The binder covers a helical, largely hydrophobic surface, edged with charged side chains, on an ECF-subfamily RNA polymerase sigma-70 factor from Chitinophagaceae. Every structure and binding effect described here, however believable, is computed rather than measured.

Target sequence: MPEDPSYHEIELLQKIAEGNREAFHALYHHYRNKIYYIASRMLQSDAAAEDVLQEIFIKIWVNREKLRNMDYFSTYLNTIVRNHLYNQFRKKANEETYLLRLLPDPAEPSQPFDETAIKELKQLLANAVAALPPRQQKVFQLSREQGLTHAAIAAKLGISPETVKKHIMEALRFIKSYLIAHGAALTVWLLLS

Starting binder: SKKKRKELLKAFLPLLRAYADSGNPIAIEVVKQAERFINSDDDDDDDEDYKRIASGIYIVFFQ

The two are predicted to dock like this:
């Protein structure tokens, strides 16, 4: 759905700071789906994502006076989202391996964006390719690392160009699923913020 | 820093190109913008451009 063209964030923030619940509702609906999608993908639980969404917006409402003179609400919102999702991932890290060790401690004033996190993301991307089934991996590497056309790969491997295309599409689907399953969404979102 | 942002975009670029070559329309546009950003030498405030590219990357891989 397209965004509401009458959405005026600066005005809404000032009204919310004054206690206007209609302005708060408009802010909530503007951001709800984006935050819900991120939380749902990272936590793999619709119920947990709903809880995160509620807690984030409760925090915004309770601290609404800060909104009155706020220049960069998206930065403020991203910080709240990051800190809350980090706490949720930290609870899960005792059970499984995730990229959570790359995230800064939310109680620390440290910066989340650093060279170690970029290095580990590069390794995760490489690991996704390395985890491909053998034929898909070979086809993907010939295509991307050696720059061969589908026809040249087909000739080299003794398969049809259609089979080469199929292997590449399957590899791309696998890589996307791999990154999601390994919790890369939060790390990427934080690095891109 | 712009250097670190370029490094991040360069890390994604090979995979982005693969998605673009397979016909993903968001990846096609993101590749164009990312290559322009990486090849830019000067001091322009690229923050909005970077964040637009970043959103596209997120959509390609996580939506």
């Amino acid at each position: 759905m397209p965004e509401d063209p009458s959405y005026h964030e600066i005005e809404l923030l000032q009204k919310i700071a004054e206690g206007n619940r209609e302005a708060f509702h408009a802010l909530y609906h503007h951001y709800r789906n984006k935050i819900y999608y991120i939380a749902s993908r990272m936590l793999q639980s619709d119920a947990a994502a709903e809880d995160v969404l509620q807690e984030i917006f409760i925090k915004i409402w309770v601290n609404r006076e800060k909104l009155r003179n706020m220049d960069y609400f998206s930065t403020y919102l991203n910080t709240i989202v990051r800190n809350h999702l980090y706490n949720q991932f930290r609870k899960k890290a005792n059970e499984e391996t995730y990229l959570l060790r790359l995230l800064p401690d939310p109680a620390e004033p440290s910066q989340p964006f650093d060279e170690t996190a970029i290095k580990e993301l590069k390794q995760l991307l490489a690991n996704a390719v390395a985890a491909l089934p053998p034929r898909q991996q070979k086809v993907f590497q010939l295509s991307r690392e050696q720059g061969l056309t589908h026809a040249a790969i087909a000739a080299k491997l003794g398969i049809s160009p259609e089979t080469v295309k199929k292997h590449i599409m399957e590899a791309l689907r696998f890589i996307k699923s791999y990154l999601i399953a390994h919790g890369a969404a939060l790390t990427v979102w934080l690095l891109l913020s | 820093s712009k250097k670190k942002r370029k490094e991040l975009l360069k890390a994604f670029l090979p995979l982005l190109r693969a998605y673009a070559d397979s016909g993903n329309p968001i990846a096609i546009e993101v590749v164009k913008q990312a290559e322009r950003f990486i090849n830019s030498d000067d001091d322009d405030d690229d923050d909005e451009d970077y964040k637009r590219i970043a959103s596209g990357i997120y959509i390609v891989f996580f939506q």

The binder engages through its first and third helices. On the first, Phe12 and Leu15 meet the target's Leu125 and nearby nonpolar residues, while Glu7 and Asp21 form salt bridges with the target's Lys122 and Arg144. On the third, Tyr50, Ala54 and Ile57 gather around the target's Leu192. Each mutant is compared with the template, meaning the best design so far.

A mutant combining K4Q, L15E, Y50M and A54S has far weaker predicted binding. In the template, the binder's Lys4 rests on the target's Phe113 and Ile118, Leu15 on Leu125, Phe140 and Ile175, and both Tyr50 and Ala54 on Leu192. The mutant cannot be placed reliably, so its contacts are unknown. A carboxylate among the nonpolar neighbours of position 15 is a plausible cost, though no edit is isolated.

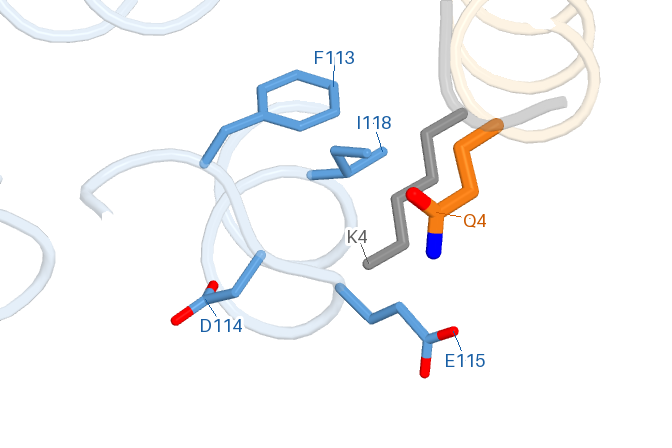
K4Q, laid onto the template's pose, near the target's Phe113, Asp114 and Ile118, with the old side chain gray, the new one orange and target residues blue. The close-ups each come from a single predicted structure, whose polar contacts are dashed; the description keeps to bonds found in a majority of the models.

With Q63G alone, predicted affinity decreases. The binder's terminal Gln63 lies against the target's Tyr37, and glycine keeps no lasting contact. The binder's Phe61 also leaves the target's Leu179, and Ala18 leaves Phe140. Removing the side chain may loosen the end of the third helix.

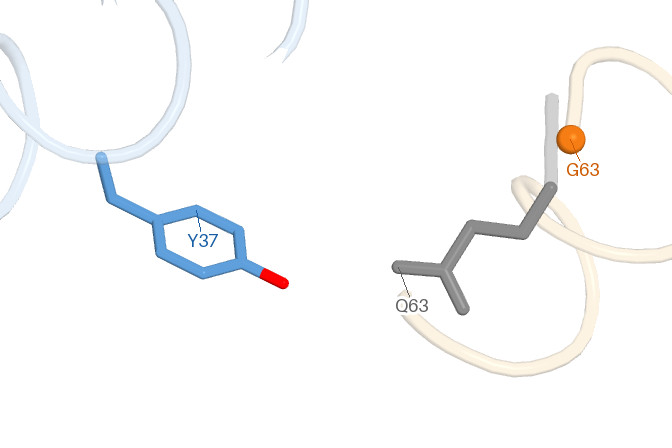
Q63G beside the target's Tyr37.

K32R ranks higher and becomes the template. Neither lysine nor arginine at this position in the binder's second helix makes steady contact with the target. The pose moves, however, bringing the binder's Phe12 against the target's Thr187, Ile57 against Leu191 and Tyr58 against Val188. The benefit seems indirect, and the contacts do not show how the edit produces it.

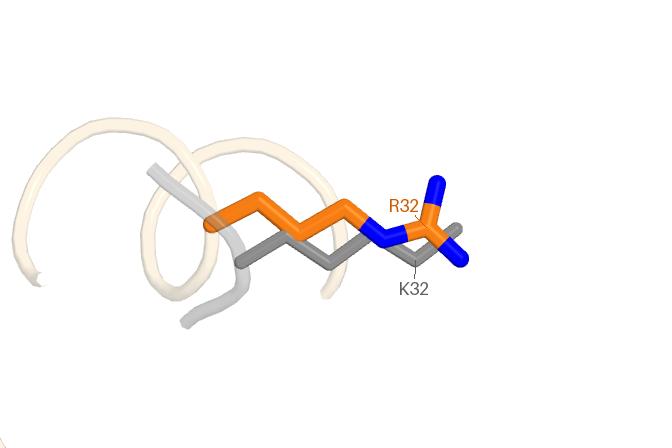
K32R, with no target residue close enough to be drawn.

For R5S, E7T, R17K and Y19F together, predicted binding is much weaker. The binder's Arg5 and Arg17 only graze the target, but Glu7 pairs with the target's Lys122, and Tyr19 hydrogen-bonds to the backbone of Leu172 and Lys176. Threonine lacks the charge and phenylalanine the hydroxyl, so either loss could matter. No dependable pose emerges to help distinguish them.

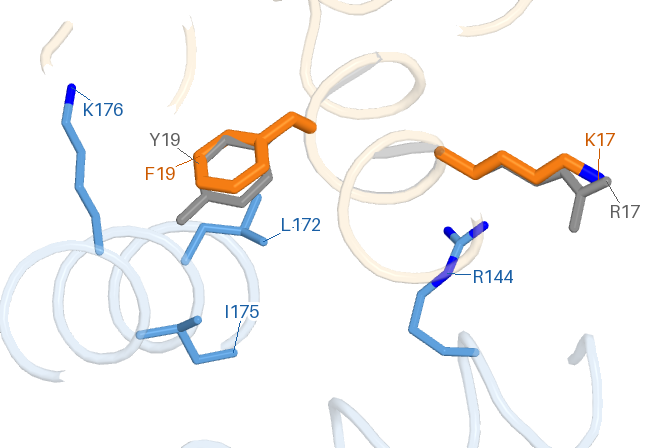
Y19F and R17K, laid onto the template's pose, near the target's Arg144, Leu172, Ile175 and Lys176.

The mutant carrying F12Y, A18L, E48D and K51L ranks far lower. Its placement is uncertain, leaving only the template's contacts as a guide. The binder's Phe12 sits among the target's Leu121, Leu125, Thr187 and Leu191, where an added hydroxyl may be hard to satisfy. Leucine might crowd the spot where Ala18 meets the target's Phe140 and Arg144. Binder positions 48 and 51 have no regular partner.

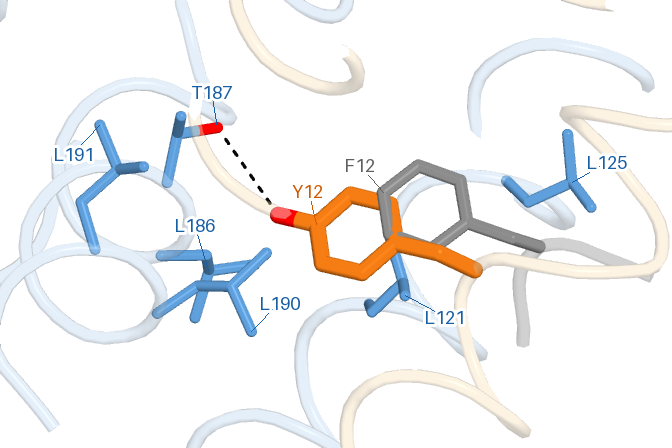
F12Y among the target's Leu121, Leu125, Thr187 and Leu191.

Combining E7H, F12L, V60I and F61Y decreases predicted affinity sharply, and again no trustworthy pose results. The edits remove the acid that pairs with the target's Lys122, shrink the side chain facing Leu121 and Leu125, add bulk near Lys176 and put a hydroxyl on the ring touching Leu179. Their separate effects cannot be told apart.

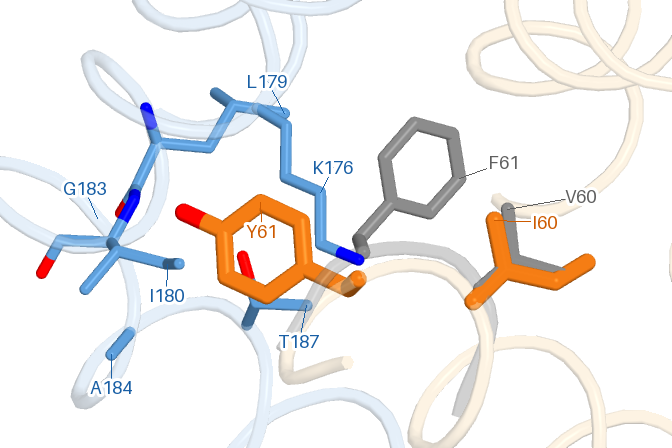
F61Y and V60I, laid onto the template's pose, near the target's Lys176, Leu179 and Ile180.

With K4R, A11V, S22V and Y58M, predicted binding is stronger, and all of these edits pass into the template. In a shifted pose, the binder's Arg4 keeps lysine's salt bridge to the target's Asp114 and adds a hydrogen bond to the backbone of Leu191. Val11 meets the target's Ile118, where alanine met Lys122. Ser22 only brushed the target, whereas Val22 nestles against Lys165, Ile168 and Met169. Tyr58 leaned on the target's Val188, and the flexible Met58 reaches Ala185, Trp189 and Leu192 as well. Broader nonpolar contact plausibly outweighs the loss of the binder's Glu7 salt bridge, but credit belongs to the set.

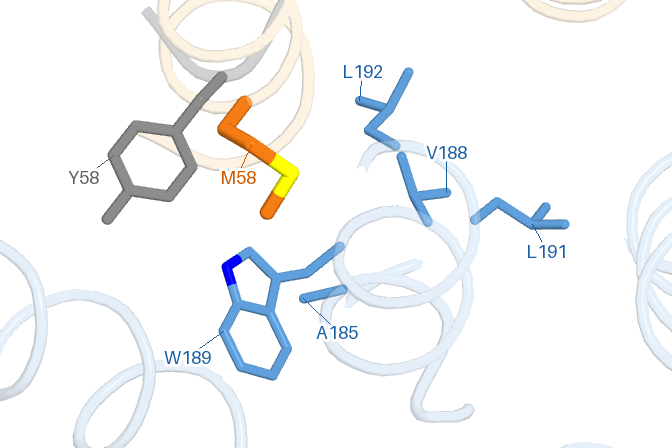
Y58M against the target's Ala185, Val188, Trp189 and Leu192.

F12L by itself leaves predicted affinity essentially unchanged, and the template keeps phenylalanine. The binder's Phe12 now lies on the target's Val188 and Leu192, while leucine only skims Leu121, Leu125 and Leu192. The binder's Leu8 gains contact with Leu192, perhaps compensating, although Tyr19 loses its hydrogen bond. An aromatic ring appears dispensable at position 12 in this template.

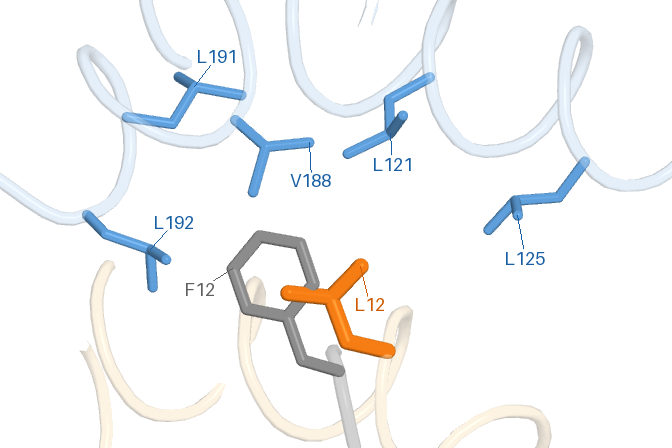
F12L near the target's Leu121, Leu125, Val188 and Leu192.

A mutant with V11I, L15P, A18R and M58S ranks much lower. There is no reliable pose to inspect, but the chemistry suggests several costs. Proline can disrupt the binder's first helix, and arginine at 18 brings a like charge toward the target's Arg144. Serine is too short to replace methionine around the target's Val188 and Trp189. Isoleucine at 11, facing the target's Ile118, is a milder change.

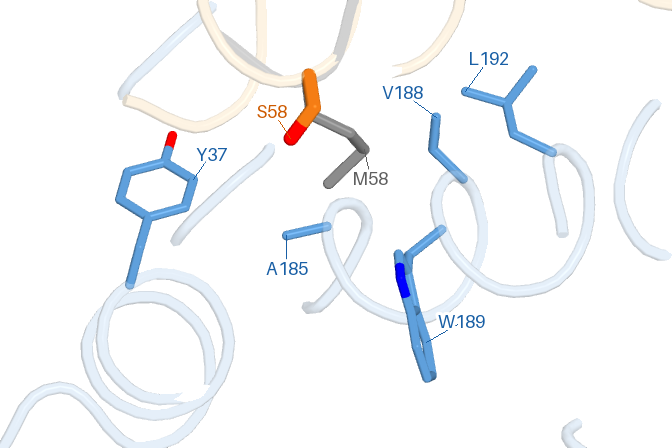
M58S, laid onto the template's pose, near the target's Ala185, Val188, Trp189 and Leu192.

R4N, R17A, Y19V and K51N together give far weaker predicted binding. The binder's Asn4 touches the target's Ile118 but has neither arginine's salt bridge to Asp114 nor its bond to the Leu191 backbone. Val19 still meets the target's Leu172, without tyrosine's hydrogen bond or its reach to Lys176. Position 17 stays marginal, and Asn51 gains a hydrogen bond to the target's Thr75. The lost polar anchors are likely contributors.

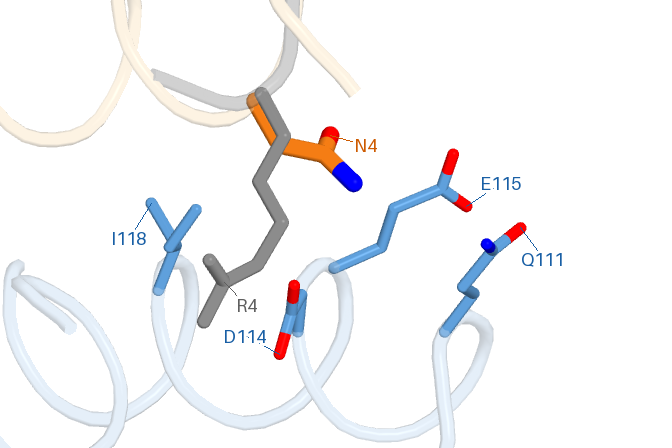
R4N near the target's Asp114 and Ile118, with the old binder laid onto the new pose.

Predicted affinity decreases with the single edit F12N. Asparagine gives up phenylalanine's contacts with the target's Val188 and Leu192 and scarcely reaches Leu121. The binder shifts, and its Arg4 and Tyr50 lose their hydrogen bonds to the target's backbone. Since the similarly sized leucine is tolerated, polarity is a likelier problem than size.

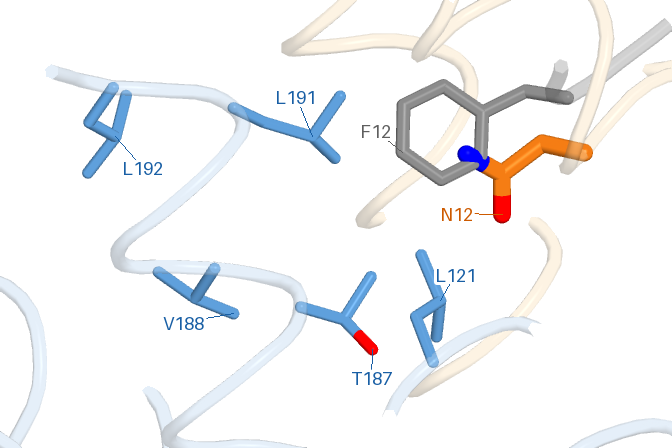
F12N near the target's Leu121, Val188 and Leu192.

The combination R4I, A18Y, D21L and M58S ranks far lower. The binder settles differently, with Tyr18 hydrogen-bonding to the backbone of the target's Phe140 and Leu21 resting on His150 and Ile168. Yet Ile4 and Leu21 cannot keep the salt bridges to the target's Asp114 and Arg144, and Ser58 holds none of methionine's contacts. The new interactions apparently fail to repay these losses.

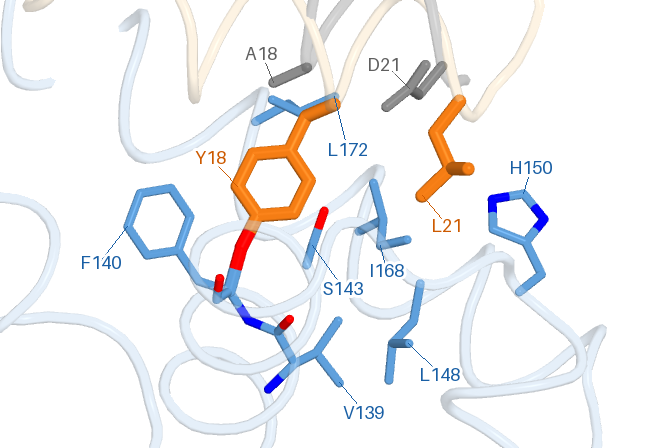
A18Y and D21L near the target's Phe140, Ser143, His150 and Ile168.

With F12N, R17D, V22Y and A54I, predicted binding is much weaker, and the mutant finds no convincing placement. F12N is already unfavorable alone. Tyrosine may also overfill valine's site by the target's Ile168 and Met169, and isoleucine may crowd Leu192, but neither is tested separately. The binder's Arg17 has only a glancing contact with the target's Arg144 to lose.

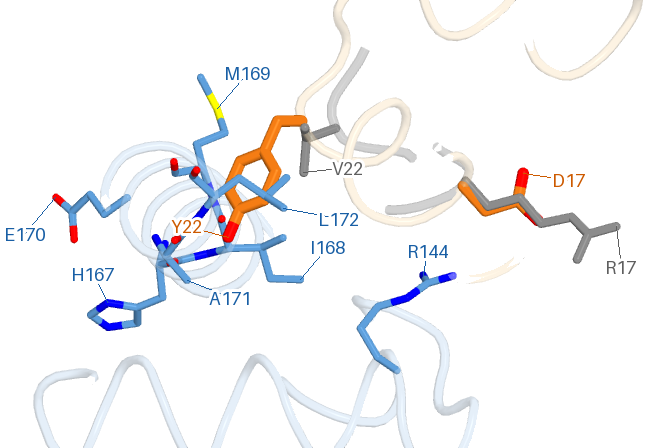
V22Y and R17D, laid onto the template's pose, near the target's Arg144, Ile168 and Met169.

For L8Y, D21Q, Y50L and V60I, predicted affinity decreases steeply. Where the binder's Leu8 meets the target's Leu191, tyrosine also reaches Ala117, Ile118, Leu121 and the Asp114 backbone, in an altered pose. Gln21 trades the salt bridge with the target's Arg144 for hydrogen bonds to it and Ser143. Leu50 and Ile60 lose the hydrogen bonds their predecessors make to the target's Leu192 and Lys176. Extra contact at one position may come at the expense of the fit elsewhere.

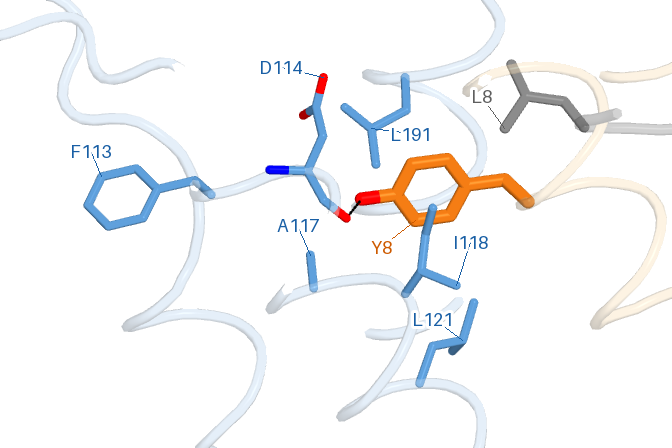
L8Y among the target's Asp114, Ala117, Ile118, Leu121 and Leu191.

K51R, A54V, M58Q and F62H yield a mutant that ranks lower. The binder's position 51 remains free, and Val54 keeps alanine's contact with the target's Leu192. Gln58, however, just grazes Trp189, and His62 abandons phenylalanine's place on the target's Ala184, Ala185 and Val188. The pose shifts and the binder's Arg4 loses its salt bridge. More polar side chains probably suit this greasy patch poorly.

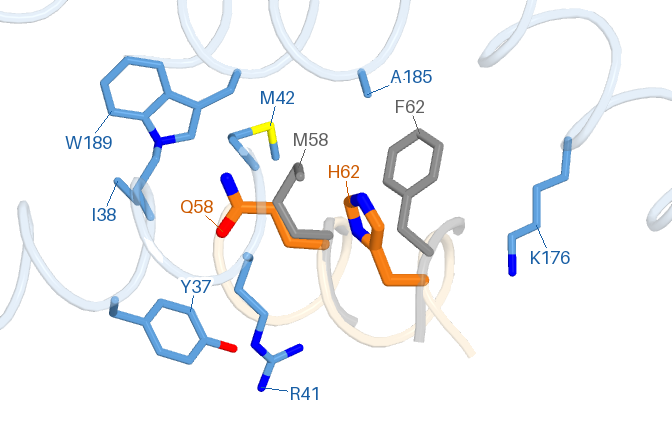
F62H and M58Q near the target's Lys176, Ala185 and Trp189, with the old binder laid onto the new pose.

M58L alone makes predicted binding weaker. Leucine retains the target's Trp189 and Leu192 but misses Ala185 and Val188. The binder's Glu7 regains its salt bridge, while Phe12 loses the target's Leu192 and Tyr19 its hydrogen bond. Hydrophobicity alone seems insufficient here, and methionine's longer, unbranched chain probably fits better.

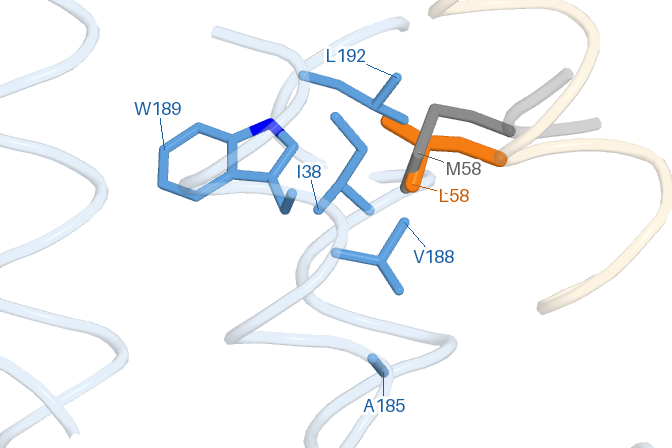
M58L near the target's Ala185, Val188, Trp189 and Leu192.

The best design overall carries K4R, A11V, S22V, K32R and Y58M. It ranks far higher than the start, and its interface is predicted with confidence.

Final binder: SKKRRKELLKVFLPLLRAYADVGNPIAIEVVRQAERFINSDDDDDDDEDYKRIASGIMIVFFQ

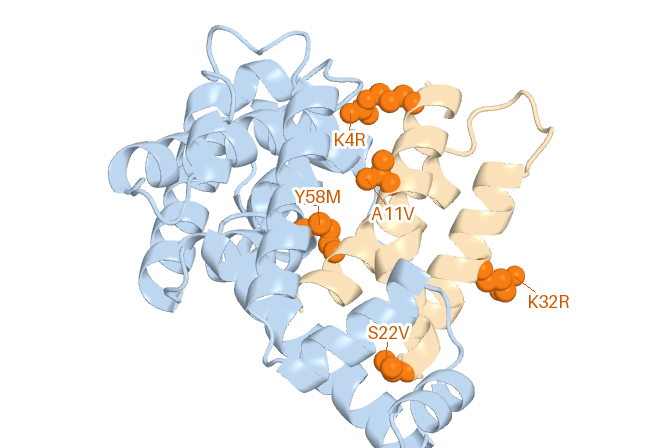
The final complex, with the target pale blue, the binder pale orange and the side chains that differ from the start as orange spheres.

The predictions favor a binder that encloses the target's hydrophobic stretch from Ala184 to Leu192, using Leu8, Phe12, Tyr50, Ala54, Ile57, Met58 and Phe62. Single edits give the firmest guidance: methionine is preferred to leucine at 58, and position 12 accepts phenylalanine or leucine over asparagine. They also favor arginine at 32 and, in the starting design, glutamine over glycine at 63.

The remaining preferences rest on grouped edits and modelled contacts. Small nonpolar side chains suit binder positions 11, 18 and 22, facing the target's Ile118, Leu172 and the Ile168 and Met169 pair, respectively. Around the edge, the favored anchors are Arg4 to the target's Asp114, Asp21 to Arg144 and Tyr19 to the Leu172 backbone. The predictions argue against polar residues on the hydrophobic face, proline at 15, and trading these anchors for bulkier or greasier contacts elsewhere.